Substitutions in a minibinder against a Deinococcus rubellus RlpA family protein

The binder covers a patch of loops on a septal ring lytic transglycosylase of the RlpA family from Deinococcus rubellus. This surface offers an exposed aromatic ring, accessible backbone groups and charges of both signs. All structures and binding outcomes here are computed predictions, with no measurements behind them.

Target sequence: MRLRGWLIAATLLASPTALAVRGQAVYYGGKYNPHTRMTAAHRTLPLGSWVRVSLSNGHSVDVLINDRGPFGNSRRIVDLSRTAAARLGILSKGVTEVDVRVLKYGRTGSVRR

Starting binder, 80 residues: MSDAERFREKLRWAVNGVDVNSPEGRRELRRNLVILERLEGEMRVPRSLRRLLRGLKRAVDADEESYRRFMRRARRLLRQ

The two are predicted to dock like this:
Amino acid sequence: MRLRGWLIAATLLASPTALAVRGQAVYYGGKYNPHTRMTAAHRTLPLGSWVRVSLSNGHSVDVLINDRGPFGNSRRIVDLSRTAAARLGILSKGVTEVDVRVLKYGRTGSVRR
Amino acid sequence: MSDAERFREKLRWAVNGVDVNSPEGRRELRRNLVILERLEGEMRVPRSLRRLLRGLKRAVDADEESYRRFMRRARRLLRQ
């Protein structure tokens, strides 16, 4: 079993054009994906996008955008799968401040594989 | 989880996650309803939930009393 996030992070360290967006993360059960449980919902990013979700303490996870949301107030900018939230260490916190940086934009339909 | 259950949950979050009494909450709901309408076209959404979405779209542009009344009804329907 390979951690795909580590490979993507190393590849994109030299990509200064991606801007981080600050807001709140929440989490839910996640939408099934056959290749990874490191997933998240986002309101507008192309499905298949990969993003890095970072805490101020430097911890981060890389997640696949495979769903739409979160809905409700606009301060919530990403809804992590439970697996991703556990890896980031936020299960006990509920709503958490994060930075979201796009690592790779998805192509239409890429997550269906 | 079925498309119906997934869409119902997203509607529940949208309706419960805003302050009914604030103009900002109403604007947040209006923005999210645009996204939910697009998502509706990509999912198999039951007629009852499609009608609820259209009712929410009408209510968010209605007078304050009609808006608050419909929001209370929507919250009740989505609880079940």
């Amino acid at each position: 079993m390979r951690l795909r996030g580590w490979l993507i992070a190393a590849t994109l360290l030299a990509s200064p054009t991606a801007l981080a967006v600050r807001g709140q993360a929440v989490y839910y059960g996640g939408k099934y994906n056959p290749h990874t449980r490191m997933t998240a919902a986002h309101r507008t990013l192309p499905l298949g996008s990969w993003v890095r979700v970072s805490l101020s303490n430097g911890h981060s996870v890389d997640v696949l955008i495979n769903d739409r949301g979160p809905f409700g107030n606009s301060r919530r900018i990403v809804d992590l799968s439970r697996t991703a939230a556990a890896r980031l260490g936020i299960l006990s916190k509920g709503v958490t401040e994060v930075d979201v940086r796009v690592l790779k934009y998805g192509r239409t339909g890429s997550v269906r594989r | 989880m079925s498309d119906a259950e997934r869409f119902r949950e997203k509607l529940r979050w949208a309706v419960n996650g805003v302050d009914v009494n604030s103009p900002e909450g109403r604007r947040e709901l209006r923005r999210n309803l645009v996204i939910l309408e697009r998502l509706e076209g990509e999912m198999r959404v039951p007629r009852s939930l499609r009608r609820l979405l259209r009712g929410l779209k009408r209510a968010v542009d209605a007078d304050e009393e009609s808006y608050r009344r419909f929001m209370r009804r929507a919250r009740r329907l989505l609880r079940q």

The binder's first two helices lie against the target's Lys31, Arg43, Asp67, Arg68 and the stretch from Phe71 to Ser74. Each variant is made from, and compared with, the best design so far, initially the starting binder.

1. A14V alters a helix 1 alanine that grazes the target's Phe71 and Gly72. E28Q alters a helix 2 glutamate that touches the target's Asn73 and hydrogen-bonds to Ser74. Suppose both are present: is this a poorer binder? Result: Yes, a far poorer one is predicted. Val14 packs against Phe71, Gln28 bonds to the Gly72 backbone instead of Ser74, and the binder shifts, losing the backbone bond from its Gly17 to Asn73. Extra bulk at 14 may displace it, but the two effects cannot be separated.

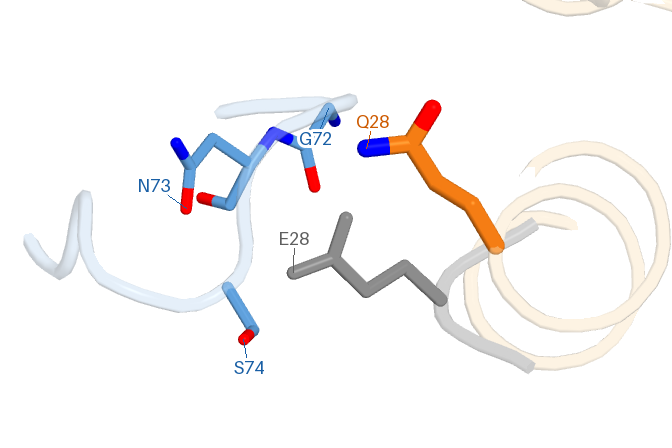
E28Q beside the target's Gly72, Asn73 and Ser74, with the old side chain gray, the new one orange and target residues blue. Only one of the repeated predictions is pictured each time, with dashes for its possible hydrogen bonds; the text goes by what most predictions agree on, which may be fewer bonds.

2. I35R replaces a helix 2 isoleucine resting on the target's Arg43 and Phe71, while L53F changes a helix 3 residue with no steady target contact. If I introduce both, does binding go down? Result: Yes, predicted binding drops. Arg35 still meets Phe71 but brings a positive charge close to Arg43, and Phe53 stays clear of the target. Repulsion is the likely cause, though I35R is not tested alone.

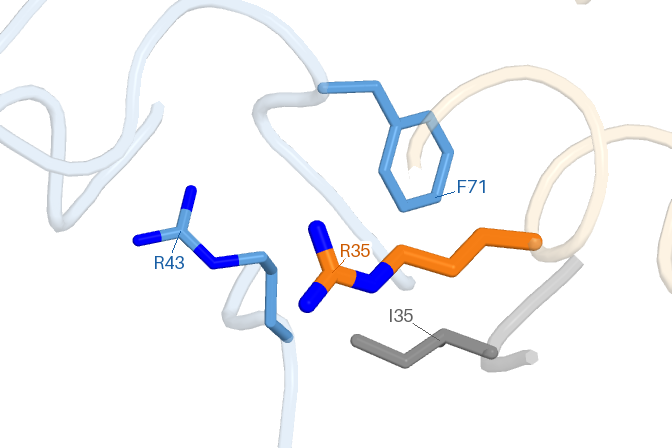
I35R with the target's Arg43 and Phe71.

3. In helix 1, E9R changes a glutamate with no lasting target contact, and W13S removes a tryptophan lying against the target's Phe71. Is the pair harmful or helpful to the complex? Result: Helpful, by prediction, and this becomes the best design so far. Arg9 hydrogen-bonds to the backbone of the target's Tyr28, and Ser13 to that of Phe71, although the binder's Gly17 loses its bond to Asn73. The new bonds may contribute, but neither substitution can take the credit alone.

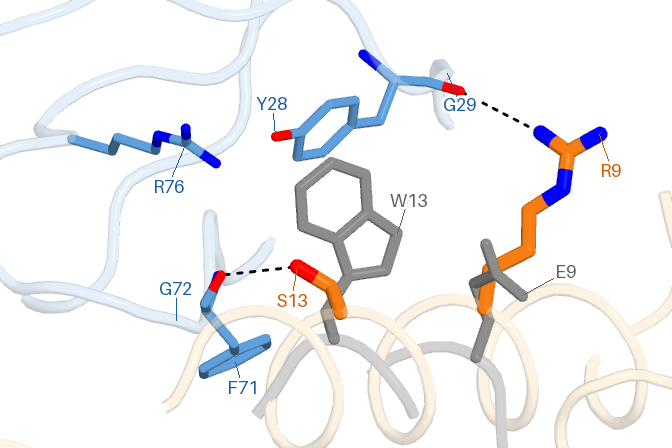
W13S and E9R near the target's Tyr28, Phe71 and Gly72.

4. The binder's Lys10, in helix 1, forms a salt bridge with the target's Asp67, bonds to the Arg68 backbone and packs against Phe71. What change in predicted affinity follows from K10A? Result: Predicted affinity falls sharply. Ala10 keeps only the Phe71 contact, and the binder's Glu28 loses its bond to Ser74. The loss probably reflects the missing amino group, which served two polar partners at once.

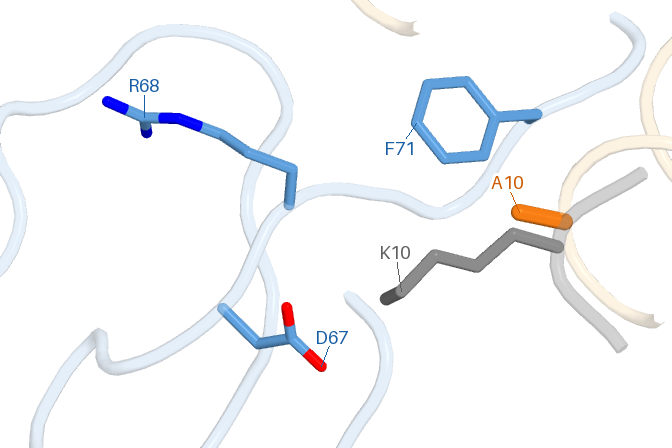
K10A with the target's Asp67, Arg68 and Phe71.

5. K10I puts a branched hydrocarbon in place of the same lysine, with its links to the target's Asp67, Arg68 and Phe71. How is binding affected? Result: Very negatively, in the prediction. No reliable pose emerges, so new contacts cannot be read. Isoleucine can form neither of lysine's polar links, and its greater bulk relative to alanine seems no compensation.

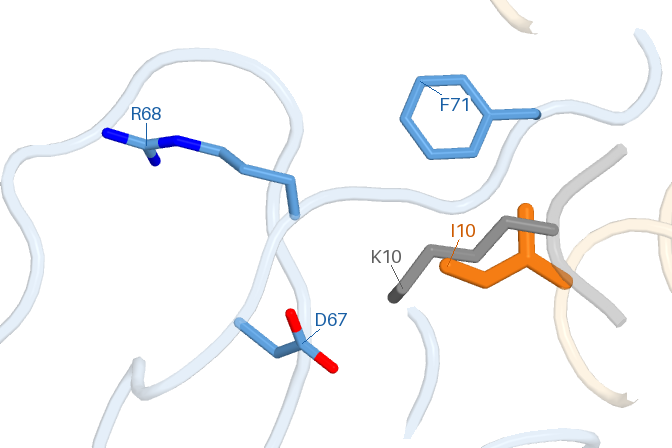
K10I with the target's Asp67, Arg68 and Phe71.

6. R9A removes the binder arginine bonded to the backbone of the target's Tyr28, and E28N shortens and neutralizes the binder glutamate bonded to Ser74. Is binding enhanced? Result: No, predicted binding is essentially unaltered, and the variant is set aside. Ala9 makes no steady contact, while Asn28 bonds to the target's Gly72 backbone. Neither original bond seems indispensable, although opposing effects could be cancelling.

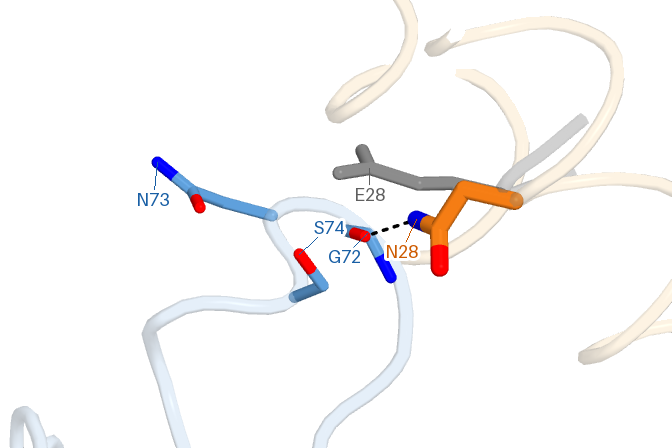
E28N beside the target's Gly72, Asn73 and Ser74.

7. In the best design so far, Asn32 of helix 2 simply packs against the target's Phe71. Suppose N32D is present: is this a poorer binder? Result: No, a better one is predicted, and it becomes the best design so far, carrying E9R, W13S and N32D. Asp32 keeps the Phe71 contact and adds a hydrogen bond to the target's Gly72 backbone. Aspartate is nearly the same shape as asparagine, so the gain plausibly comes from that bond and from a negative charge near the target's Arg43.

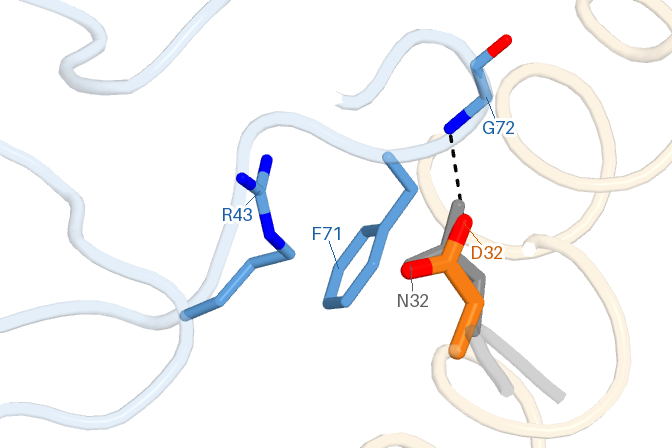
N32D with the target's Arg43, Phe71 and Gly72.

8. The binder's Val20 sits in the loop between helices 1 and 2, without a steady target contact. If I introduce V20A, does binding go down? Result: No, predicted binding holds steady, and Val20 stays. Alanine is equally out of contact, so the interface presumably has little to gain or lose.

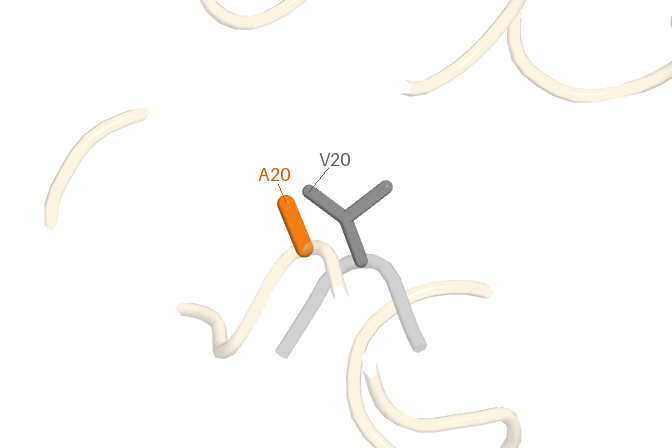
V20A, with no target residue close enough to be drawn.

9. E28Y and L36Y place two tyrosines in helix 2, where the glutamate bonds to the target's Ser74 and the leucine packs against Phe71. Are they harmful or helpful? Result: Very harmful, by prediction. The binder finds no dependable pose, leaving no contacts to explain the result. One or both rings may be too large to fit against the target's loop.

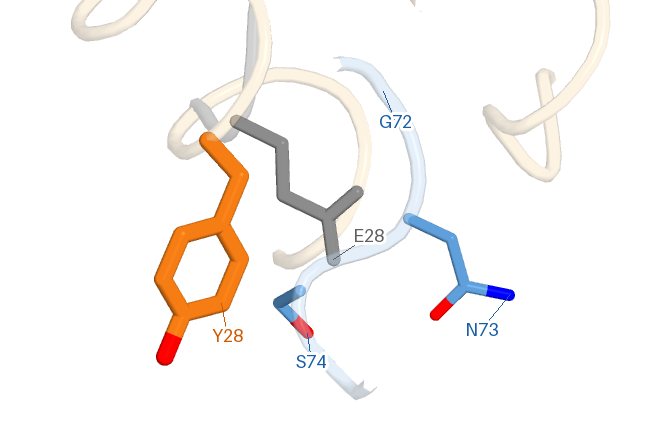
E28Y near the target's Gly72, Asn73 and Ser74.

10. The binder's Asp32 touches the target's Phe71 and bonds to the Gly72 backbone. What does D32I do to predicted affinity? Result: Predicted affinity falls steeply. Ile32 retains the ring contact but cannot make the bond. Nearby, the binder's Glu28 trades its Ser74 bond for a salt bridge with Arg43, and Ile35 loses contact with that arginine. Together with N32D, this suggests that the site prefers a small, negatively charged hydrogen-bond acceptor.

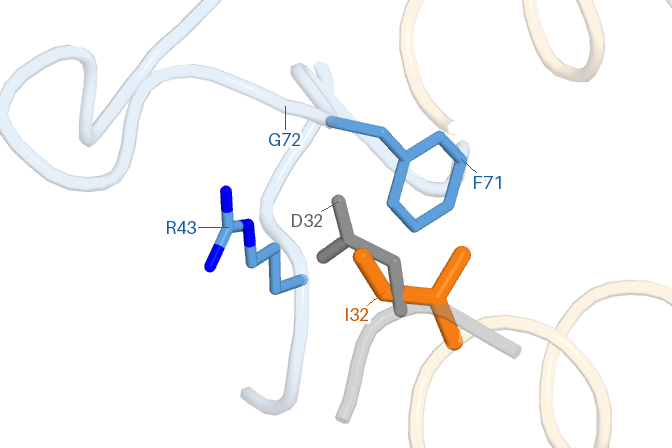
D32I with the target's Arg43, Phe71 and Gly72.

11. K10M offers a long, flexible, uncharged side chain in place of the binder lysine that engages the target's Asp67, Arg68 and Phe71. How is binding affected? Result: Negatively, according to the prediction. Met10 packs against Phe71 but makes neither polar link, and new bonds from the binder to the Asn73 and Ser74 backbone do not make up for it. The loss is smaller than with alanine or isoleucine, yet lysine's shape without its charge appears insufficient.

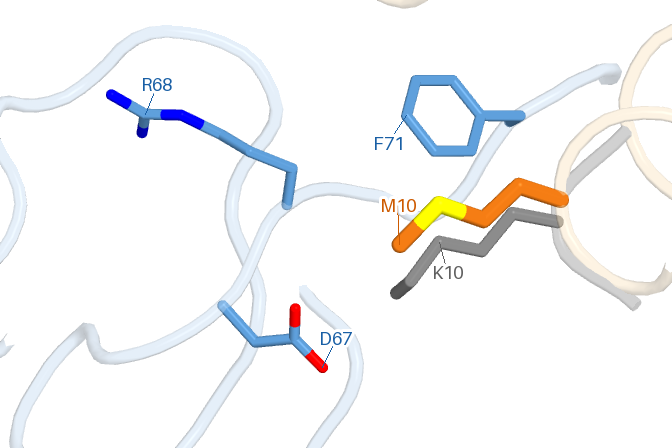
K10M with the target's Asp67, Arg68 and Phe71.

12. R6W replaces a helix 1 arginine that forms a salt bridge with the target's Asp67 while lying against the like-charged Lys31. M43I changes a binder loop residue with no steady target contact. Is binding enhanced? Result: No, predicted binding is greatly diminished. Trp6 hydrogen-bonds to Asp67 and packs against Arg68, Ile43 brushes the target's Val111, and the binder's Ser13 loses its backbone bond to Phe71. A neutral hydrogen bond is probably a poor exchange for the salt bridge, though M43I may contribute.

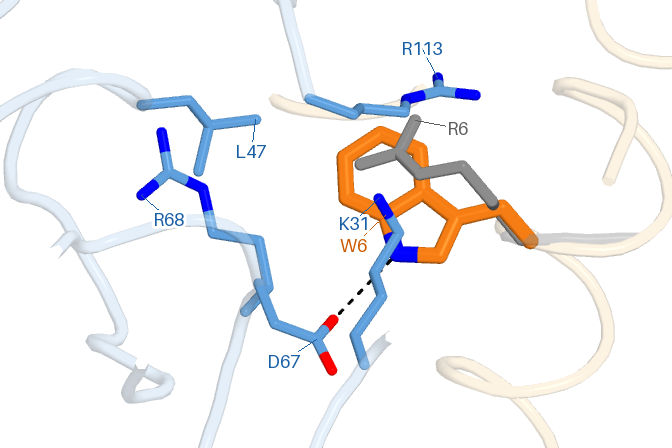
R6W, with the old binder laid onto the new pose, near the target's Lys31, Asp67 and Arg68.

13. S13D changes the binder serine bonded to the target's Phe71 backbone, and E40L changes a helix 2 glutamate with no regular target contact. Suppose both are present: is this a poorer binder? Result: No, it is predicted to be about as good as before, and neither is kept. Asp13 touches Phe71 without the bond, Leu40 stays out of contact, and the binder's Arg9 packs against the target's Tyr28. The serine's bond appears to be dispensable.

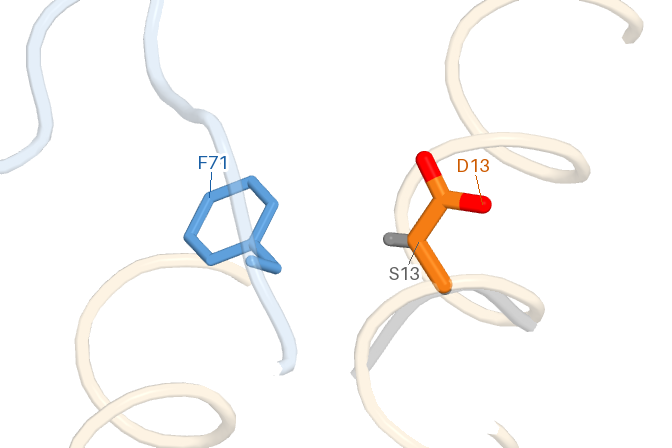
S13D beside the target's Phe71.

14. The binder's Arg54, in helix 3, makes no steady contact with the target. If I reverse its charge with R54E, does binding go down? Result: No, it is expected to hold steady, and Arg54 stays. Glu54 makes no contact either, suggesting that charge this far from the interface matters little.

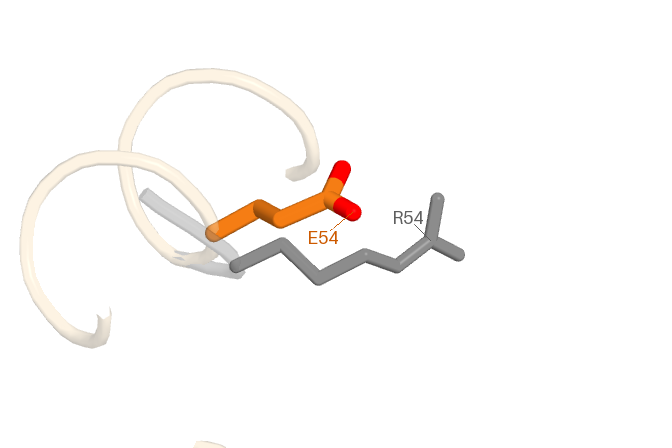
R54E, with no target residue near enough to be shown.

15. K10N puts a short, polar amide in place of the binder lysine that reaches the target's Asp67, Arg68 and Phe71. Is this harmful or helpful? Result: Harmful, in the prediction. Asn10 retains only the Phe71 contact, and the binder's Ser13 loses its backbone bond. Polarity alone seems inadequate: all four replacements lack lysine's positive charge, and all fare worse.

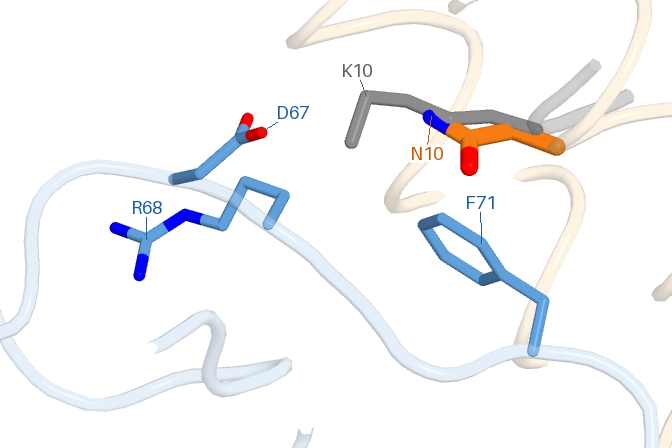
K10N with the target's Asp67, Arg68 and Phe71.

16. I35F enlarges the binder residue resting on the target's Arg43 and Phe71, while E42Q neutralizes a helix 2 glutamate with no steady target contact. How does predicted affinity change? Result: It falls a long way. Phe35 keeps Phe71 but meets the target's Thr44 instead of Arg43, and Gln42 remains out of contact. The ring may fit less well than isoleucine, although the pairing leaves that unproven.

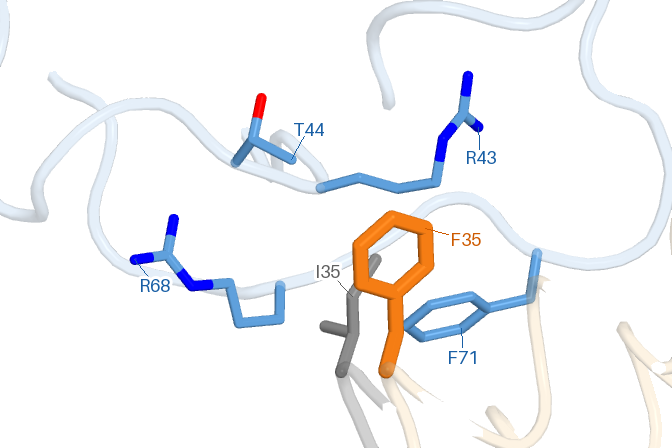
I35F among the target's Arg43, Thr44, Arg68 and Phe71.

17. In helix 2, I35D replaces the isoleucine against the target's Arg43 and Phe71, and L39W replaces the leucine against Arg68. How is binding affected? Result: Very negatively, as modelled. Asp35 touches only Phe71, Trp39 packs against Arg68, and the pose shifts, with the binder's Asp32 forming a salt bridge to Arg43. Burying a charge at 35, adding bulk at 39, or both could outweigh that new bridge.

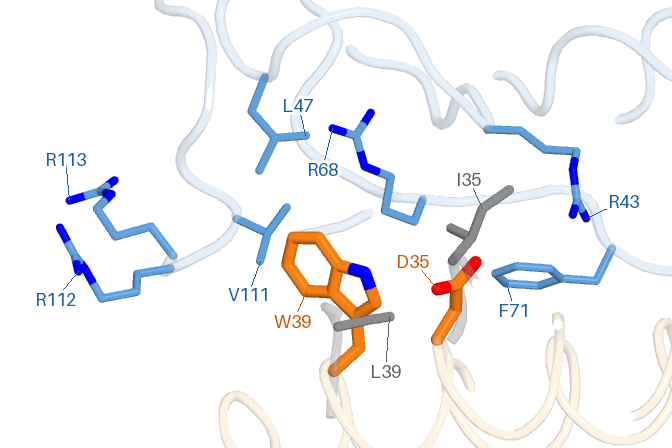
I35D and L39W near the target's Arg43, Arg68 and Phe71.

18. R6F, by itself, replaces the binder arginine that pairs with the target's Asp67 and lies next to Lys31. Is binding enhanced? Result: No, predicted binding is greatly diminished, and no trustworthy pose is found. As with tryptophan here, the likely lesson is that pairing with Asp67 is worth more than relief from the like charge of Lys31.

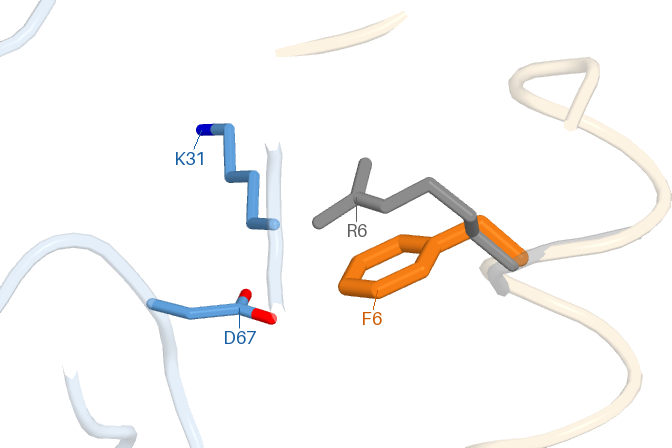
R6F, with the variant laid onto the earlier design's pose, beside the target's Lys31 and Asp67.

19. S13F puts an aromatic ring where the binder's serine bonds to the target's Phe71 backbone. Suppose it is present: is this a poorer binder? Result: No, the prediction is about as good as before, and Ser13 stays. Phe13 gives up the bond and packs against the target's Tyr28. The position seems tolerant, perhaps because one contact can stand in for another.

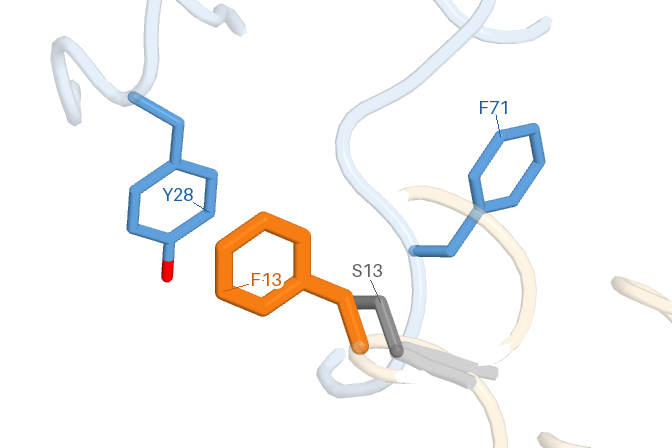
S13F with the target's Tyr28 and Phe71.

The best design overall is variant 7, carrying E9R, W13S and N32D. It has a confidently modelled interface and is predicted to bind far better than the starting binder.

Final sequence: MSDAERFRRKLRSAVNGVDVNSPEGRRELRRDLVILERLEGEMRVPRSLRRLLRGLKRAVDADEESYRRFMRRARRLLRQ

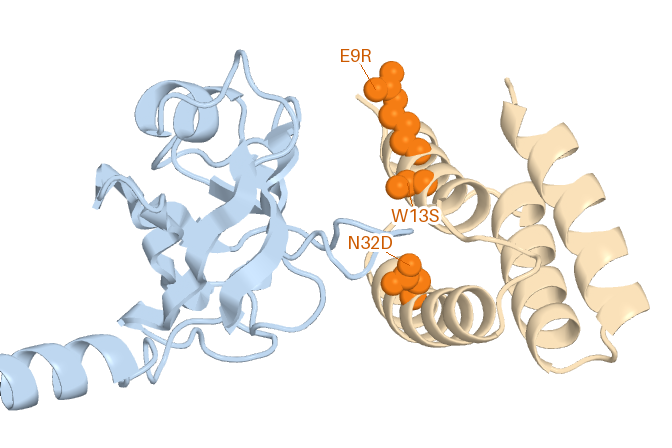
The whole final complex, with the target pale blue, the binder pale orange and side chains that differ from the start as orange spheres.

For this target, the predictions favor two long, positive side chains on helix 1, Arg6 and Lys10, both paired with the target's Asp67, with Lys10 also bonding to the Arg68 backbone. On helix 2 they favor aspartate at 32, which touches the target's Phe71 and bonds to the Gly72 backbone. Modest aliphatic side chains complete the modelled interface: the binder's Ala14, Ile35 and Leu36 surround Phe71, and Leu39 rests on Arg68. The case for keeping these four comes only from paired substitutions.

Binder positions 9 and 13 appear more flexible, position 28 seems to accept asparagine as well as glutamate, and the changes at 20 and 54 make little predicted difference. The predictions argue against losing the positive charge at 6 or 10 and against a hydrophobic residue at 32. More tentatively, they disfavor either charge at 35 and large rings at 28, 35, 36 or 39.